# Binder design against the addiction module toxin RelE

The target is bacterial RelE: MWVLERSPFLDGKLKRLNKNHPAETKAMLENLDKYLKALNEGANPINIQAGWIHHEPDGIKALDQKGTKGKPAQTRLYIFPAESSRQLHVITAGDKSSQRTDIQESRDYIKPLKERKHGKTV

The starting minibinder is: QEEEEEDEEEIAALISLLMLLFQVLRLMADDDDDGDREAFMSILEIIIEFMRRLFRLIRRIARRRRRRQ

Computed backbone of the complex, before any changes:
């Protein structure tokens, strides 16, 4: 059973994104539900593939806005599946202009999680 | 049974997601400066949809248990 964990960055970022991109935010949350359901059904994170999932460095995934009607803005929800703890971390969210910052923020967030699990020699 | 176990796992996932969404909704309600009813209603609509799915699963489990008795 996988458990959602929220980062300290998430709630404010998601509020701001929803204010500016409400349809895209809804679509990303629906995609998060699909991703979490797949994990709970026993799928390995490396085997969960879809056009709305983008693979970023360090095992970070970005769920996009697909499912939104019309011509949606490009938005991303950044997550990290920690297999050993069965925790799906929901880290941050943003639009296209913030992707570089969002990815770096996500990498910084998960760094302590990976160091505890694998140590520094891996 | 595998079906009940899968439903229980989906219920747990939905509860976790709903807890996340309620925190976002509370943050929006506390922020008077935004005054953005459409953003608030958008999150509320998502919550209602997930709540409907949650209740469907609960009813499905209850129906299965009644058939066994």
């Amino acid at each position: 059973m996988w458990v959602l964990e929220r980062s300290p960055f998430l709630d404010g970022k998601l509020k701001r994104l929803n204010k500016n991109h409400p349809a895209e935010t809804k679509a990303m949350l629906e995609n998060l539900d699909k991703y979490l359901k797949a994990l709970n059904e026993g799928a390995n994170p490396i085997n969960i593939q879809a056009g709305w999932i983008h693979h970023e460095p360090d095992g970070i995934k970005a769920l996009d806005q697909k499912g939104t009607k019309g011509k949606p803005a490009q938005t991303r929800l950044y997550i990290f599946p920690a297999e050993s703890s069965r925790q799906l971390h929901v880290i941050t969210a943003g639009d296209k202009s913030s992707q570089r910052t969002d990815i770096q923020e996500s990498r910084d967030y998960i760094k302590p999680l990976k160091e505890r699990k694998h140590g520094k020699t891996v | 049974q595998e079906e009940e176990e899968e439903d229980e796992e989906e219920i747990a996932a939905l509860i976790s997601l709903l807890m996340l969404l309620f925190q976002v909704l509370r943050l929006m309600a506390d922020d008077d400066d935004d005054g953005d009813r459409e953003a608030f209603m958008s999150i509320l609509e998502i919550i209602i949809e997930f709540m409907r799915r949650l209740f469907r699963l609960i009813r499905r489990i209850a129906r299965r248990r009644r058939r066994r008795q």

Nothing here has been assayed; all structures and binding effects are model predictions.

## 1. S16I

Is S16I likely to strengthen binding? No, it probably weakens it. The binder's S16, in helix 1, rests against L4 on a target strand. Branched isoleucine may crowd that spot, but the variant has no reliable pose to confirm this. The starting design remains the template.

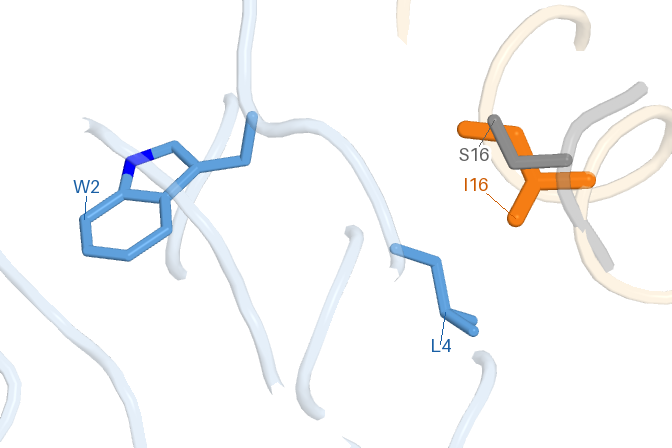
S16I near target W2 and L4, with the old side chain gray, the new one orange and target residues blue. Each close-up shows one of several predicted models, with close polar atoms joined by dashes; the discussion ignores those that don't recur across predictions.

## 2. A12R, L17I, D34E, A39I

How do A12R, L17I, D34E and A39I affect recognition of the target? Predicted recognition suffers. In the template, A12 touches target M1, L17 meets target L4, L32 and D33, and A39 lies against target N18, while D34 has no steady partner. The variant's placement is uncertain, and no single swap can be blamed.

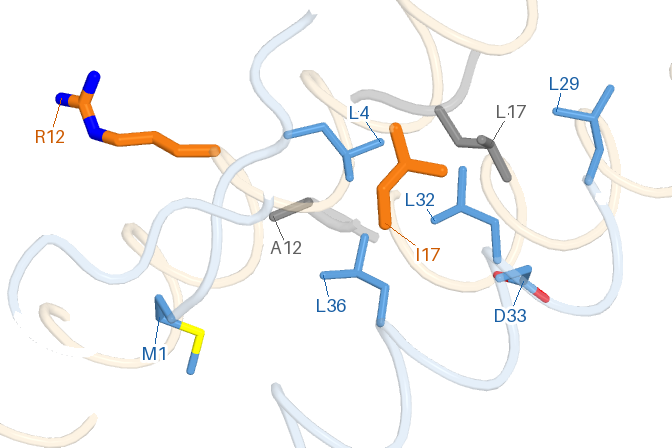
L17I and A12R near target M1, L4, L32 and D33.

## 3. L17R

Any binding penalty from L17R? Yes, a large predicted penalty, and no dependable pose. The binder's L17 sits against a largely hydrophobic patch that includes target L4 and L32. Burying a long, charged arginine there is probably costly, even with target D33 nearby.

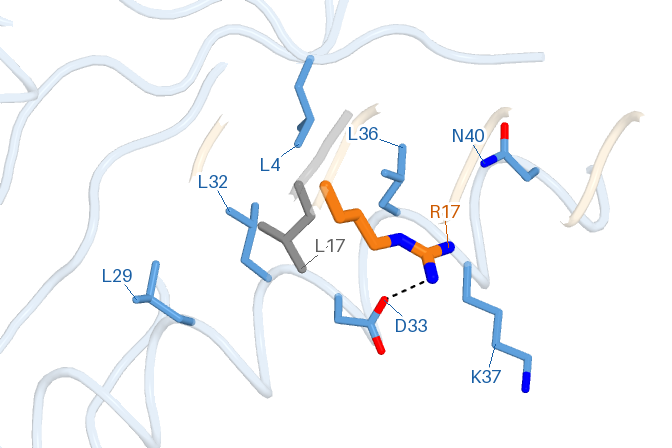
L17R near target L4, L32, D33 and L36.

## 4. M28Q

Does M28Q hurt binding? No, it is predicted to help. Late in helix 1, methionine packs against target K15 and N18. Glutamine keeps the K15 contact and adds a hydrogen bond to its backbone, suggesting that this site rewards a polar partner. Elsewhere, binder S42 gains a hydrogen bond to the backbone of target P22. This variant becomes the template.

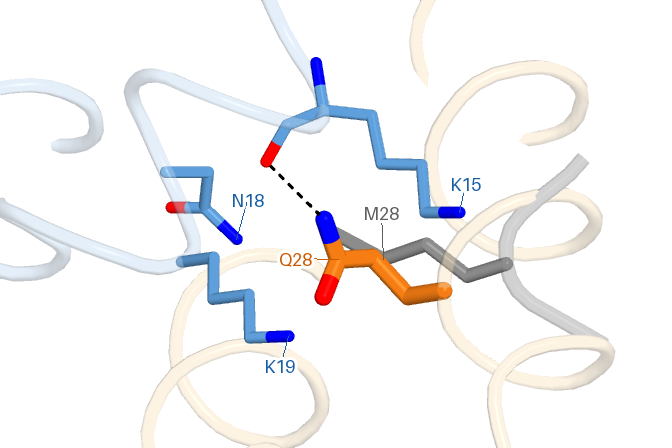
M28Q near target K15, N18 and K19.

## 5. Q23R, Q28L, D36A, R53K

Would Q23R, Q28L, D36A and R53K strengthen the grip? No, the modelled grip weakens. Binder R23 forms a salt bridge with target D11 but brings positive charge close to target R6. L28 loses the hydrogen bond to target K15, and A36 only grazes target K19, while K53 preserves the salt bridge to target D33. Repulsion and the lost bond may both contribute.

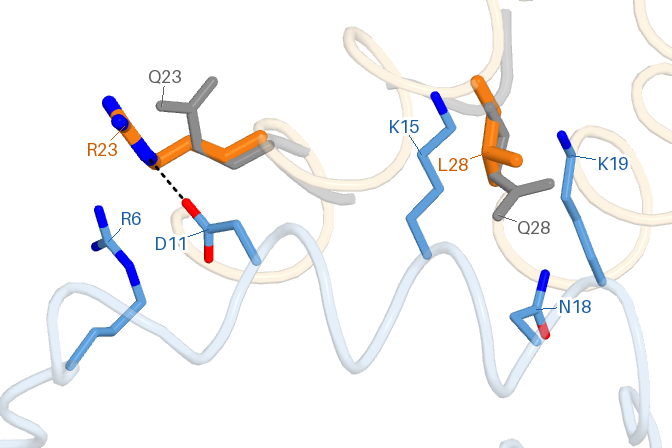
Q28L and Q23R near target R6, D11, K15 and K19.

## 6. A13M, V24I, E38W, E45D

Are A13M, V24I, E38W and E45D likely to strengthen binding? No, they probably weaken it. Binder M13 adds contact with target W2, W38 adds target A23, and I24 still meets target L14. However, the shorter D45 loses the salt bridge to target K26, and binder S16 leaves target L4. The extra packing apparently fails to compensate.

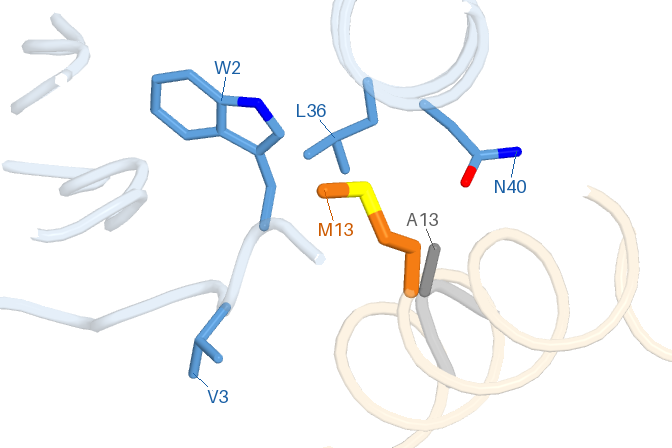
A13M near target W2 and L36.

## 7. S42F

What does S42F do to recognition? Predicted recognition suffers badly. The binder's S42, in helix 2, hydrogen-bonds to the backbone of target P22, which a phenylalanine side chain cannot do. That loss may matter in this template, but without a trustworthy pose the cause stays open.

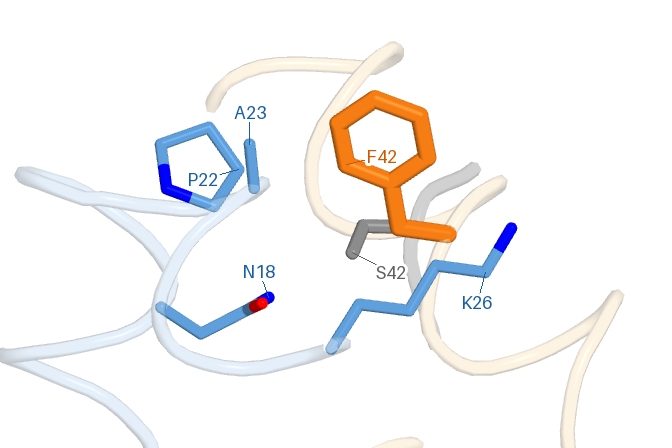
S42F near target P22, A23 and K26.

## 8. Q28D

Any binding penalty from Q28D? None is predicted, and no bonus either. Aspartate trades the hydrogen bond to target K15's backbone for a salt bridge with its side chain. One polar link seems to substitute for another, although binder L17 also loses contact with target L4 and L36. The template keeps Q28.

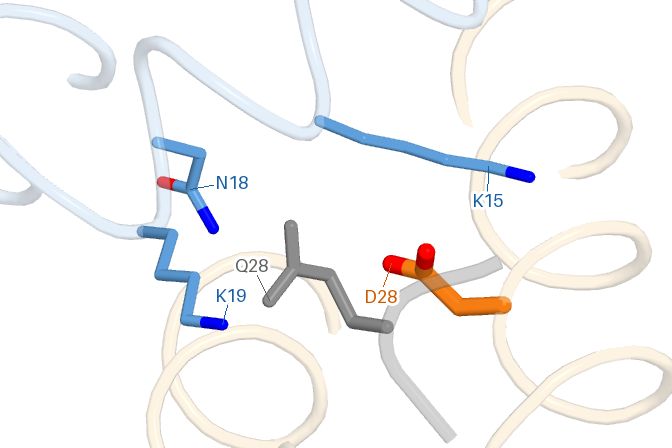
Q28D near target K15, N18 and K19.

## 9. A13W, V24A, E45Q, R53Y

Do A13W, V24A, E45Q and R53Y hurt binding? Yes, severely, in the prediction. The swaps add bulk beside target L36, shrink the side chain facing target L14, and remove the charges that pair with target K26 and D33. Any of these could matter, and no clear pose emerges to distinguish them.

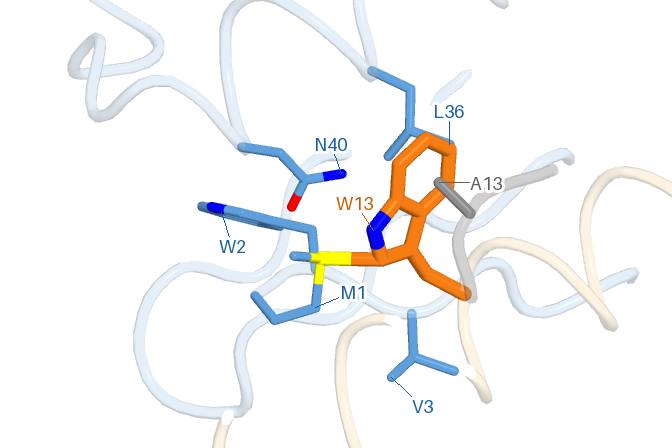
A13W near target W2, L36 and N40.

## 10. L17M, Q23Y, E45Y, R53M

Would L17M, Q23Y, E45Y and R53M tighten the grip? No, the computed grip is far weaker, and the variant cannot be placed reliably. The swaps reshape the side chain in the target's leucine patch, put a ring beside target D11, and remove the salt bridges to target K26 and D33. Their separate costs are unknown.

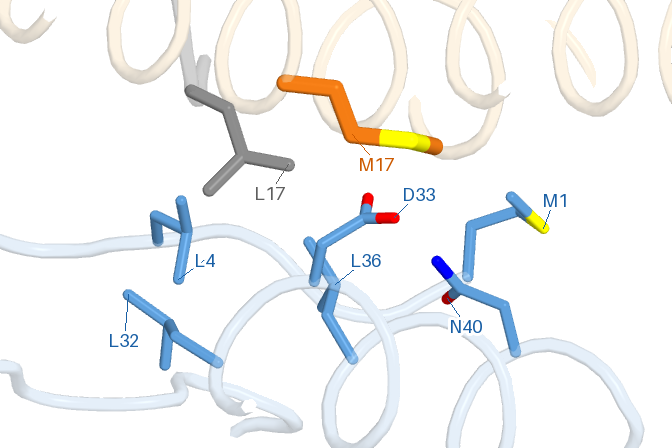
L17M near target L4, L32, D33 and L36.

## 11. L17V, Q28K, E45D, I46V

Are L17V, Q28K, E45D and I46V likely to strengthen binding? No, they probably weaken it. Binder V17 no longer reaches target L4 or L36, D45 loses target K26, and V46 only brushes target L29. K28 gives up the backbone hydrogen bond and sets a positive charge beside target K15. The shortened side chains seem to leave the interface underfilled.

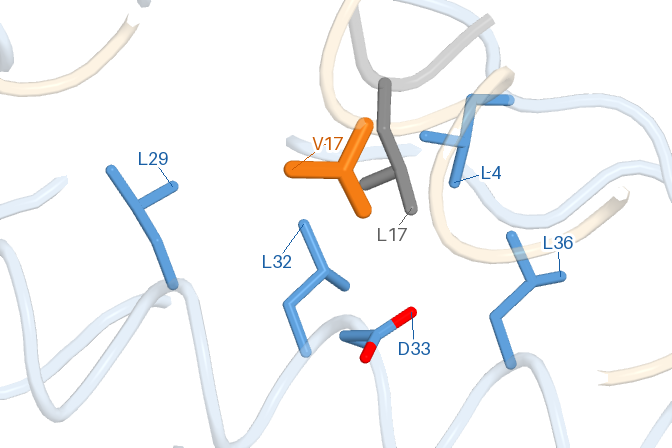
L17V near target L4, L32, D33 and L36.

## 12. S16V, M19H, Q28T, D31E

How do S16V, M19H, Q28T and D31E affect recognition? Predicted recognition suffers greatly, with no convincing pose. Valine puts a branched side chain beside target L4, while the swaps at 28 and loop position 31 alter polar partners of target K15. Binder M19 hardly reaches target R6 to begin with. The damage cannot be pinned on one swap.

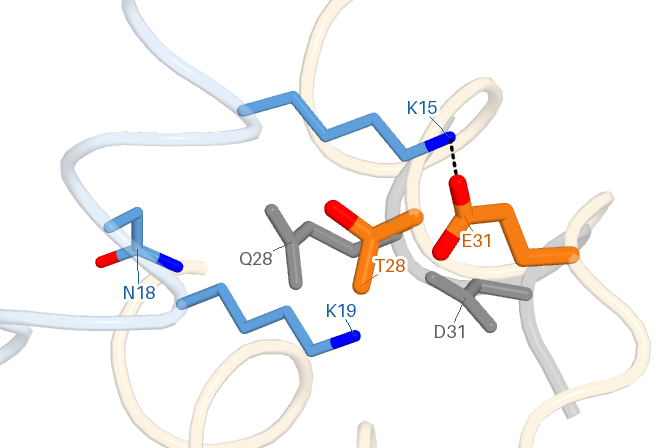
D31E and Q28T near target K15, N18 and K19.

## 13. V24L

Any binding penalty from V24L? None; it brings a large predicted bonus. In helix 1, valine touches target L14, whereas the longer leucine reaches both L14 and K15. Binder S16 also gains a hydrogen bond to target L4's backbone, and binder L20 regains target V90. Leucine probably fills the space better and helps seat the helix. This variant becomes the template.

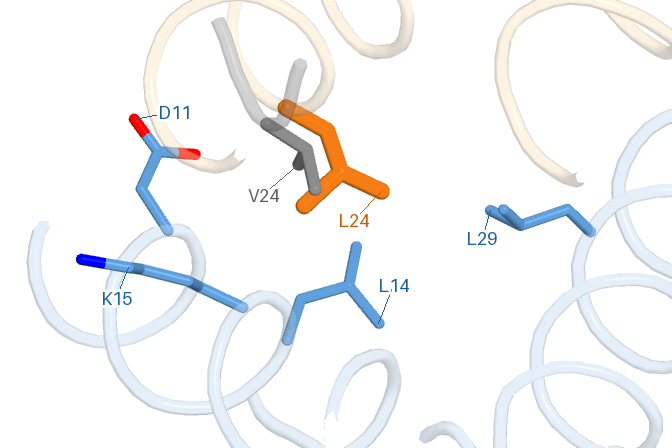
V24L near target L14 and K15.

## 14. L20E, Q23K, Q28I, A39Y

Do L20E, Q23K, Q28I and A39Y hurt binding? Yes, they are predicted to. Binder E20 forms a salt bridge with target R6 but abandons target L10 and V90, and K23 scarcely meets R6. I28 loses the hydrogen bonds to target K15 and N18, while Y39 spreads across target L14, K15 and N18. The pose shifts, and the new contacts apparently cannot replace the old.

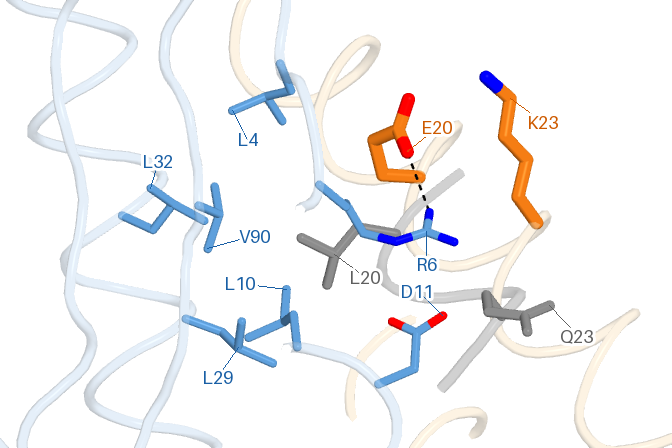
L20E and Q23K near target L4, R6, L10 and V90.

## 15. A13S, D36S, A39G, S42F

Would A13S, D36S, A39G and S42F strengthen the grip? Yes, predicted binding strengthens. Binder S13 trades packing on target L36 for hydrogen bonds to target N40 and the backbone of W2. G39 keeps its backbone hydrogen bond to target N18, while S36 largely lets go of target K19. F42 packs against target P22, A23 and K26, which serine had little contact with in this template.

S42F fared badly alone in the earlier template, so its effect seems to depend on its surroundings. No swap can take sole credit, and all are carried forward.

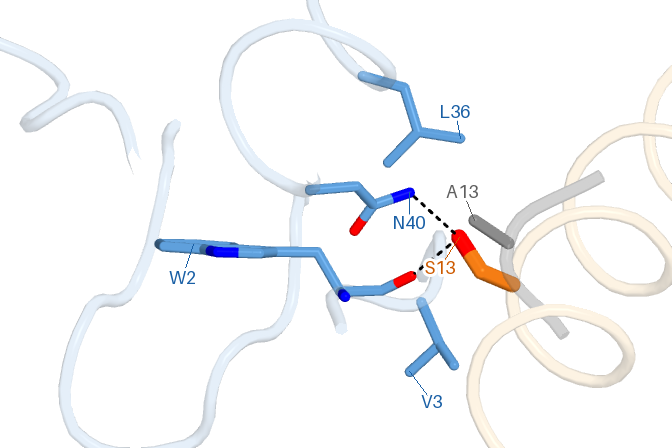
A13S near target W2, L36 and N40.

## 16. L20F

Is L20F likely to strengthen binding? No, it probably weakens it greatly. Phenylalanine keeps leucine's contacts with target R6, L10 and V90 and adds L4. However, binder E10, S16 and L17 lose their packing on target M1, L4 and L32, respectively. The ring may be wedging helix 1 away from the target, and the template keeps L20.

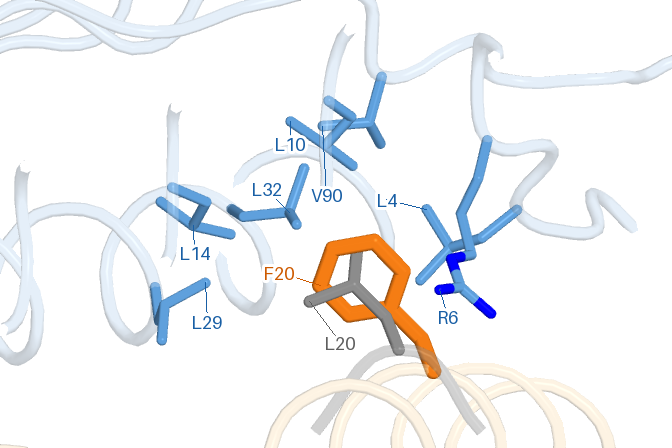
L20F near target L4, R6, L10 and V90.

## What this target wants from a binder

The best design is variant 15, which carries A13S, V24L, M28Q, D36S, A39G and S42F. It is predicted to bind far better than the starting design, with a confidently modelled interface.

Its sequence is: QEEEEEDEEEIASLISLLMLLFQLLRLQADDDDDGSREGFMFILEIIIEFMRRLFRLIRRIARRRRRRQ

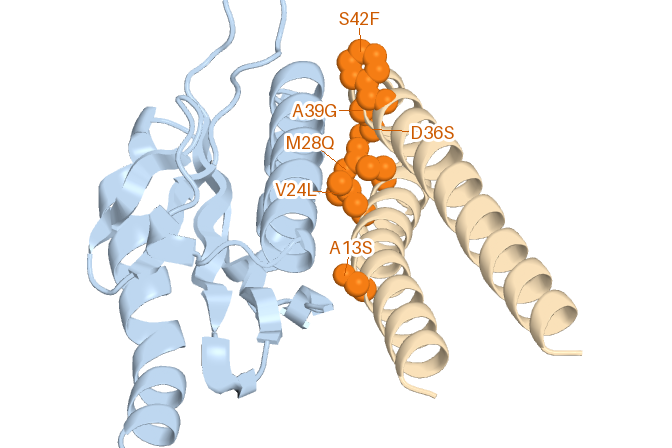
The final complex, with the target pale blue, the binder pale orange and side chains that differ from the start as orange spheres.

The predictions favor leucines along the binder's helix 1: L17 against target L4, L32 and L36, L20 against target L10 and V90, and L24 against target L14 and K15. Fit appears to matter more than bulk, since leucine improves on valine at 24 while phenylalanine does poorly at 20.

Around this core, they favor polar side chains. Small serines at binder positions 13 and 16 hydrogen-bond to the target backbone at W2 and L4. Glutamine at 28 engages target K15 and N18, and aspartate did about as well where tested.

On helix 2, the favored design places G39 against target N18, F42 over target P22, and I46 against target K26 and L29, with R53 paired to target D33. Support for these choices is less direct, because it comes from grouped swaps, and F42 works only in the later context.

The predictions argue against arginine at binder position 17, a ring at 20 and branched side chains at 16. More tentatively, they discourage shortening the hydrophobic core or giving up polar links to target K15, K26 and D33.